# Nanobody variants against a Bacillus MmcQ/YjbR family DNA-binding protein

Target sequence: MNLVGKYSWLVDSIHSYKGAVCEWKAEWEADRFLIANKMFGMLGHNKEGEEIITLKCRPDQNEEYQNMYSHITPGYYMNKTHWISIQLEHSDAPKEFILSCLKDSYDLVYKALPKKVKIEIEKYPVNDE

Starting nanobody, numbered sequentially along the chain: QVQLVESGGGLVQAGGSLRLSCAVSGRNFGAYSIGWFRQAPGKEREFVAGIEGFLGNTYVADSAKGRFTISRDNAKNSVYLQMDSLKPEDTALYYCAADAGWTGGTGTSTSEYSYWGQGTQVTVSS

Here is the predicted structure of the unmutated complex.
Amino acid sequence: MNLVGKYSWLVDSIHSYKGAVCEWKAEWEADRFLIANKMFGMLGHNKEGEEIITLKCRPDQNEEYQNMYSHITPGYYMNKTHWISIQLEHSDAPKEFILSCLKDSYDLVYKALPKKVKIEIEKYPVNDE
Amino acid sequence: QVQLVESGGGLVQAGGSLRLSCAVSGRNFGAYSIGWFRQAPGKEREFVAGIEGFLGNTYVADSAKGRFTISRDNAKNSVYLQMDSLKPEDTALYYCAADAGWTGGTGTSTSEYSYWGQGTQVTVSS
């Protein structure tokens, strides 16, 4: 089963994020979560083959989160100050916390987008009616 | 995952017109940049026209400027290539391609696109 199907509870949550998409990147063997060409998450495997979600995080929260949960580590192949990786299989981090980290990552990346781009994104429907 | 289905190809006389359609499946259609490429027998796949996700800026290859127009219909999740004043040298298999993240490019390289359709044949007789 691919990771998108296995972790649909995580992947499907981005449907409520304006303009967000999930796109497979064969070169990285990972699914990228993107908003306007900027990555806010990466679903894949670390070097040990563990299933991880890598997310952007505020530097002041990065180390705190790693101390709170043993399955949270510095971002895999990413800037270790701004990114964390969360092991998904048998994780000690609750799903609710992981989902909050995903939303925070989207918000951090969205905030940095040009105003012109944000205006276009805001035209996009987000309701799962 | 995104799937692309081209349609609208066929046989047409030089000077004629065709409209190609690219139906795009998946959520957030507007987030994707869509490019049209073509490949004639024995040649490499080449860029024809593209439309940028969100902002909707369009780009047309020099060989097609003034003759081809790309447009988008968000309600139908479709991109269209209107081809006017067709020439025999426009004969090719036409593909649409999609990507959510053109990285540093203008969308004119095949390597910038993650998803591809199967193509629709356009044949222009003299």

All structures here are predicted, and every statement about binding comes from computation on those models rather than from measurement.

## L55Y/S114A

The L55Y/S114A variant is expected to be a weaker binder than the starting design, which remains the working design. Binder L55, in CDR2, rests against K116 on a target helix, while S114, in CDR3, only grazes target E23 and W24. With a larger aromatic at one site and a hydroxyl removed from the other, the nanobody cannot be placed reliably. Either replacement could be responsible.

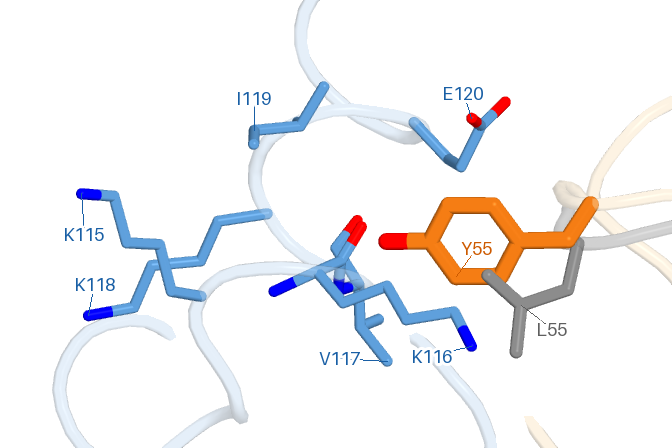
L55Y near target K116, V117 and E120, with the variant laid onto the earlier pose, the old side chain gray, the new one orange and target residues blue. Dashes in these pictures mark polar contacts in a single prediction; only those that persist from model to model count as bonds in the text.

## N28G/F54S

Combining N28G with F54S also gives a weaker predicted binder, and neither is kept. In CDR1, N28 lies against target G19 and V21 and hydrogen bonds to the backbone of A20. In CDR2, the F54 ring sits among target G19, A36, E120, I121 and Y124. The variant has no dependable pose. Serine is unlikely to fill that largely nonpolar site, but the two effects cannot be separated here.

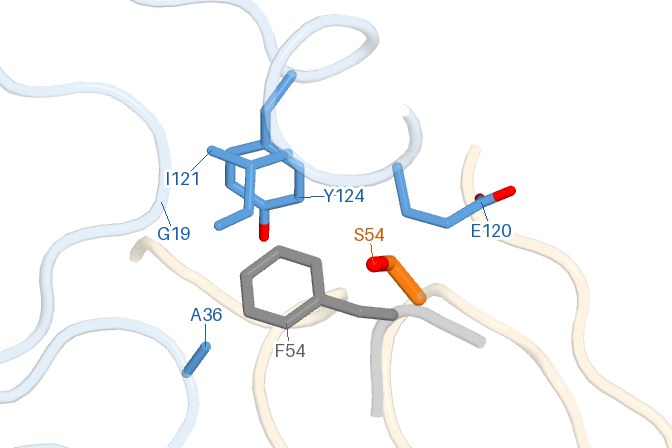
F54S near target A36, E120, I121 and Y124, with the variant laid onto the earlier pose.

## R27V

R27V is expected to weaken binding, so arginine stays. This CDR1 residue leans on H15 in a target helix, and with valine the modelled placement becomes uncertain. A short, branched side chain probably lacks the reach of arginine, and it offers no hydrogen-bond donors.

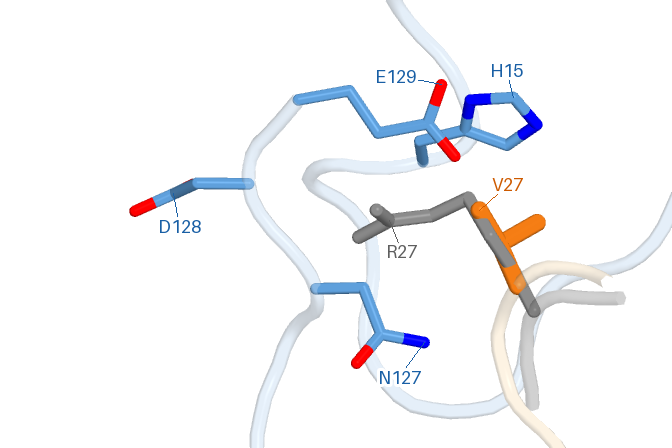
R27V with target H15, N127, D128 and E129.

## L55A/D99W

A weaker binder is predicted for L55A/D99W, which is set aside. Alanine trims the side chain that meets target K116. Tryptophan removes a CDR3 negative charge lying close to target E23, but puts a very large ring there. No reliable complex emerges, and lost contact at binder position 55 cannot be distinguished from crowding at 99.

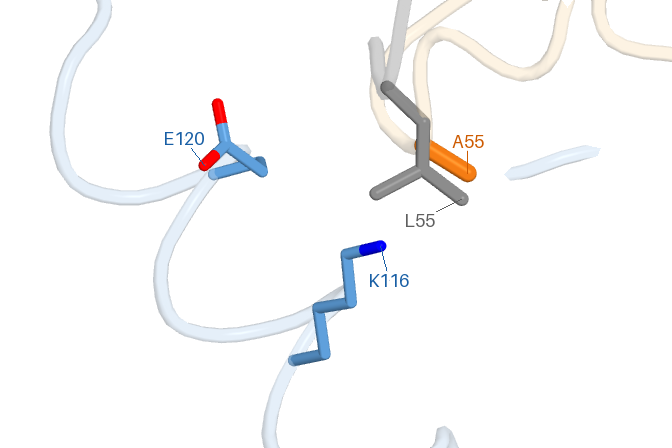
L55A with target K116 and E120.

## G101A

With G101A, the nanobody is expected to be a stronger binder, and this variant becomes the working design. The CDR3 glycine only brushes target E23 and N37, and alanine just brushes N37, so direct contact explains little. Nearby, binder Y32 and Y115 gain hydrogen bonds to target E23, while the A100 backbone loses its own. Alanine allows fewer backbone conformations than glycine and may help settle the loop.

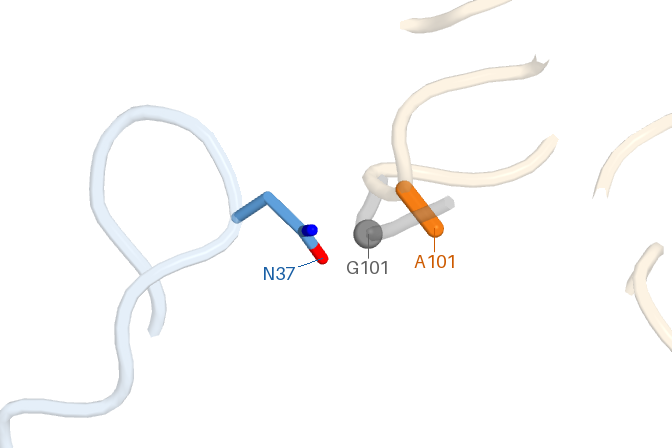
G101A beside target N37.

## L55H

The L55H variant is expected to be a much weaker binder and is dropped. In the working design, L55 lies against both K116 and V117 of the target. Histidine leaves the pose unresolved. The likely reason is that a flat, polar ring fits the valine and the lysine's hydrocarbon stem less well than leucine does.

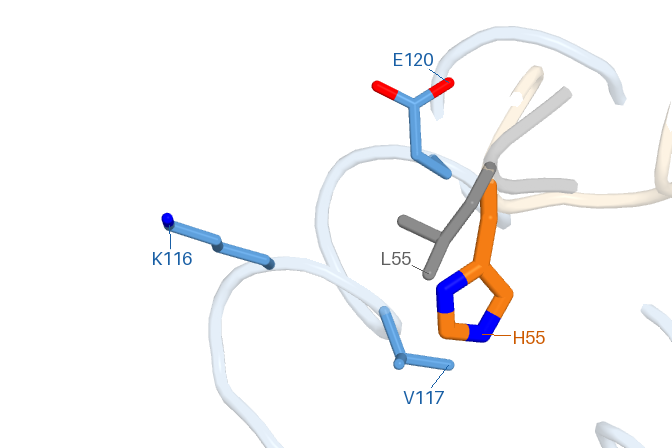
L55H with target K116, V117 and E120.

## L55D

Predicted binding also falls sharply with L55D, so leucine is retained. Aspartate might seem a natural partner for target K116, yet the leucine's contacts with K116 and V117 give way to an uncertain pose. Taken with histidine, this suggests that the site favors nonpolar contact over charge pairing. Nearby target E120 may also repel an acid.

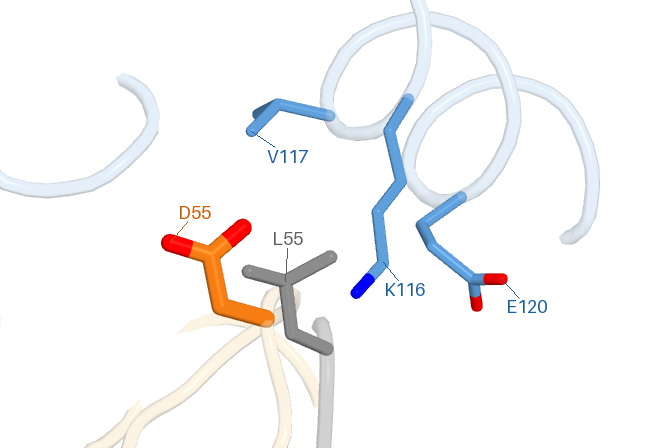
L55D with target K116, V117 and E120.

## D99S

D99S yields a variant expected to be a stronger binder, and it joins G101A in the working design. The aspartate makes no consistent target contact at this stage, whereas serine hydrogen bonds to target E23. Binder S114 and the A100 backbone also bond to E23, taking over from Y32 and Y115, and the W102 backbone bonds to target N37. Removing a negative charge plausibly lets CDR3 sit more comfortably around the glutamate.

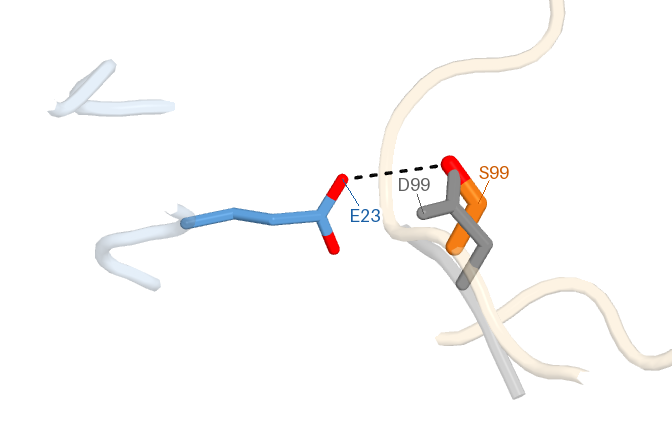
D99S beside target E23.

## Y32F

Y32F is expected to bind about as well as the working design, which keeps its tyrosine. Either ring at this CDR1 position rests on V21 in a target strand. The hydroxyl no longer bonds to target E23 after D99S, which may explain why it is dispensable.

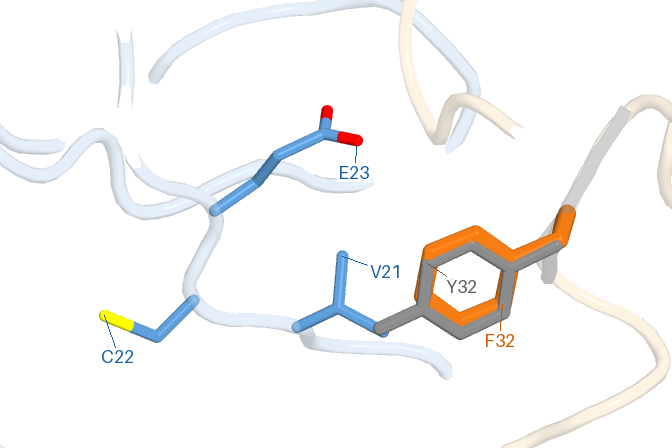
Y32F with target V21, C22 and E23.

## A101L

The prediction for A101L is a weaker binder, so alanine stays. Binder A101 makes only glancing contact with target E23, R32, L34 and N37, while leucine presses against L34 and N37. The added contact brings no benefit and does not itself explain the decline. Since alanine outperforms both glycine and leucine, the position may suit a side chain that restrains the loop without taking much room.

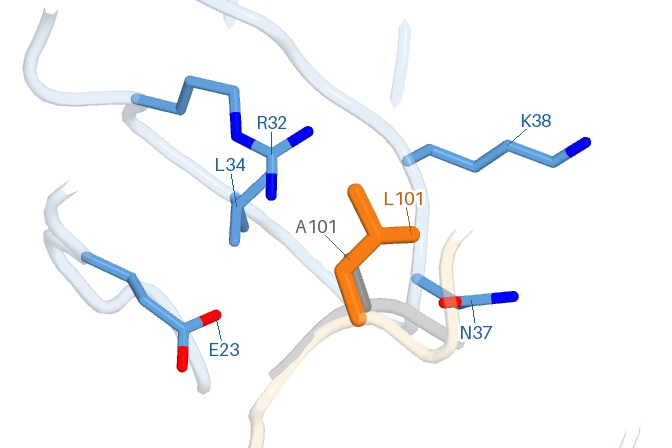
A101L with target E23, R32, L34 and N37.

## Y115V

Expected binding is essentially unchanged by Y115V, and the replacement is not adopted. The CDR3 tyrosine lies against target E23, whereas valine makes no lasting contact, and binder S99 loses its hydrogen bond to E23 too. Neither interaction seems essential. The benefit of D99S may therefore owe more to removing the acid than to that particular bond.

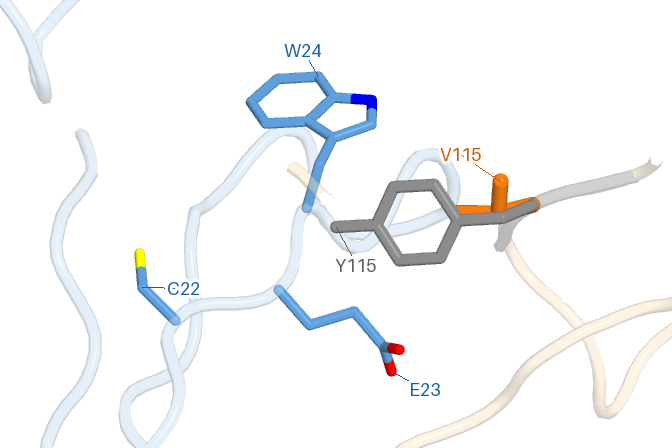
Y115V with target C22, E23 and W24.

## A101L/S114W

Together, A101L and S114W are expected to make a far weaker binder, leaving the working design as it is. Binder S114 sits against target E23 and hydrogen bonds to both that residue and the W24 backbone, while A101 lightly touches the target around L34. Enlarging both leaves no credible pose. The drop exceeds that of A101L alone, suggesting that tryptophan adds a penalty, perhaps by crowding the target strand.

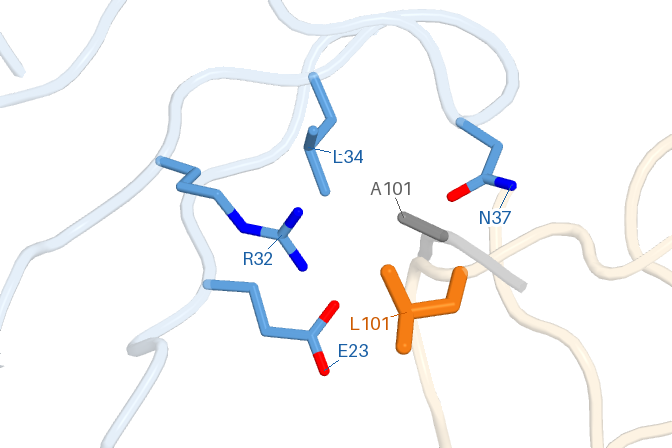
A101L with target E23, R32, L34 and N37.

## F54N

The F54N variant is expected to be a much weaker binder and is not carried forward. Phenylalanine nestles among target A36, E120, I121 and Y124. Asparagine trades those contacts for a hydrogen bond to Y124. The binder's G30 backbone also gains a bond to Y124, and A100 meets target V21, but these do not compensate. Filling this site with a nonpolar ring appears to matter more, consistent with the earlier variant containing F54S.

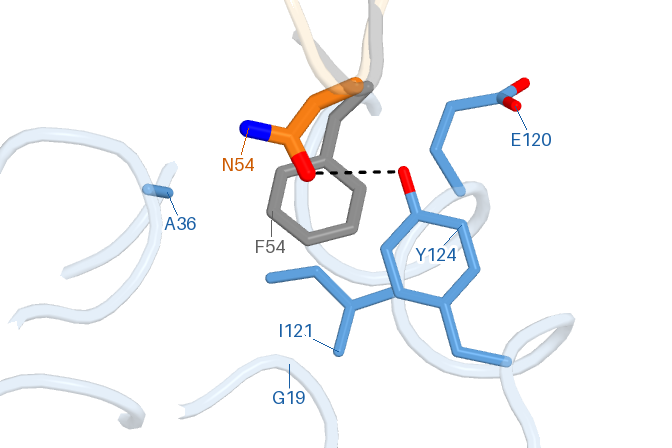
F54N with target A36, E120, I121 and Y124.

## L55P/Y115R

For L55P/Y115R, predicted binding is far weaker, and both replacements are discarded. Proline constrains the CDR2 backbone where leucine meets target K116 and V117, and arginine replaces the ring beside target E23. Despite the opportunity for a salt bridge, the complex is poorly defined. Proline is the likelier cause, given the sensitivity of position 55 and the tolerance of Y115V, but neither replacement is tested alone.

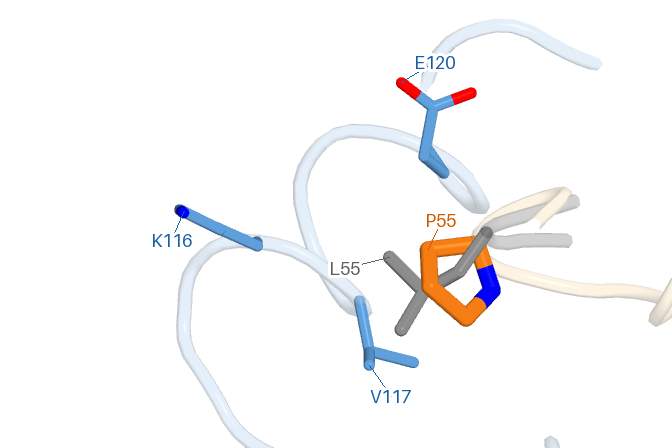
L55P with target K116, V117 and E120.

## N28G/Y113L

N28G/Y113L is expected to be a much stronger binder, and both replacements enter the working design. Binder N28 bonds to the target A20 backbone and touches V21, while glycine instead makes a backbone hydrogen bond to target Y124. Binder F54 gains contact with target I35, and W102 loses its bond to N37. In CDR3, neither tyrosine nor leucine at 113 makes steady target contact.

Glycine may let CDR1 adopt a better-fitting shape, although an indirect effect of Y113L remains possible. The result also points toward F54S as the liability in N28G/F54S, though the background differs.

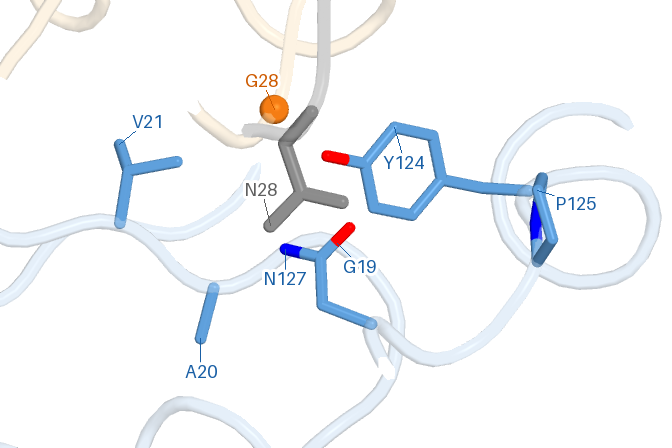
N28G with target G19, A20, V21 and Y124.

## T103A/S114L

A weaker binder is expected from T103A/S114L, so the pair is left out. At CDR3 position 103, both residues merely skim target N37. Leucine at 114 touches target E23 and W24 but cannot make the serine's hydrogen bonds. Binder A100 and A101 lose contact with target L34, while E112 gains salt bridges to target K25 and R32. Those charge pairs evidently do not offset the losses, though the cost cannot be assigned to either replacement.

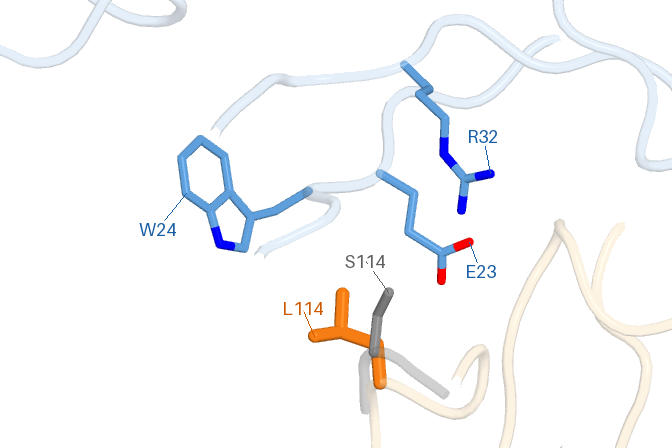
S114L with target E23, W24 and R32.

## S114N

With S114N, the variant is expected to be a comparable binder, and serine is kept. Asparagine still lies against target E23 and bonds to the W24 backbone, but lacks the serine's bond to E23. The binder's A101 backbone gains a bond to E23, while A100 loses contact with target L34. A compact polar residue that preserves the W24 bond seems sufficient.

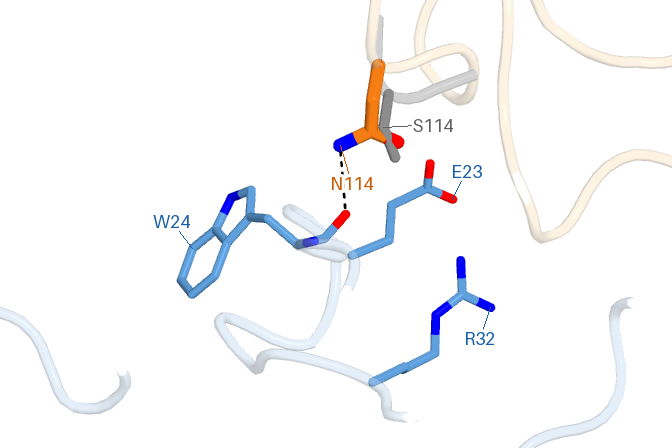
S114N with target E23, W24 and R32.

## A31W/A100H

The A31W/A100H variant is expected to be a far weaker binder, and the working design stands. In CDR1, A31 sits at the fringe of target G19, V21 and Y124. In CDR3, A100 touches target L34 and uses its backbone to bond with E23 and the N37 backbone. With rings at both sites, no trustworthy pose is found. Crowding at such a close approach is plausible, but either replacement could cause it.

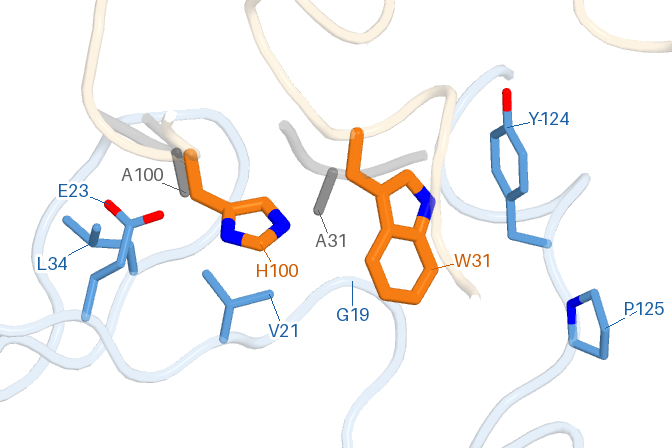
A31W and A100H with target G19, V21, E23, L34 and Y124.

## The final design

The best design overall carries N28G/D99S/G101A/Y113L. It has a confidently modelled interface and is expected to be a much stronger binder than the starting nanobody.

Final sequence: QVQLVESGGGLVQAGGSLRLSCAVSGRGFGAYSIGWFRQAPGKEREFVAGIEGFLGNTYVADSAKGRFTISRDNAKNSVYLQMDSLKPEDTALYYCAASAAWTGGTGTSTSELSYWGQGTQVTVSS

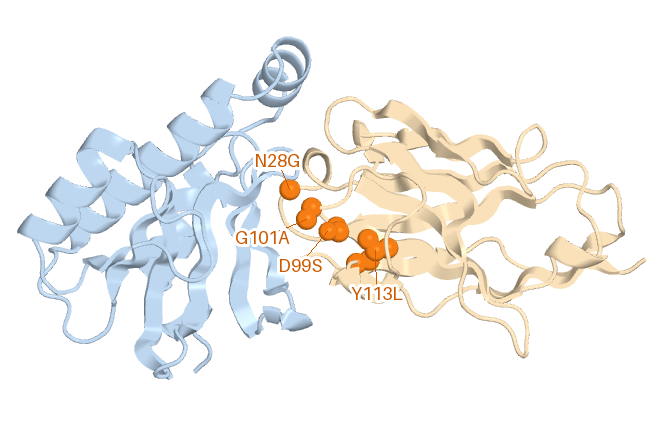
The final complex, with the target pale blue, the binder pale orange and side chains that differ from the start as orange spheres.

## What the predictions favor

The predictions favor nonpolar anchors in CDR2: F54 in the site formed by target G19, I35, A36, E120, I121 and Y124, and L55 against K116 and V117. In CDR1, they favor the long R27, which reaches target H15 and E129, and they accept either tyrosine or phenylalanine at 32 against V21. Glycine at 28, bonding to target Y124, is supported only together with L113.

Around target E23, W24, L34 and N37, the models prefer compact, uncharged CDR3 residues: serine at 99, alanine at 100 and 101, and serine or asparagine at 114. Binder position 115 can do without its ring.

The features to avoid are polar side chains at 54 or 55, a short one at 27, an acid at 99 and a large one at 101. Bulk at 31, 99, 100 or 114 also looks unfavorable, although that evidence comes only from paired replacements.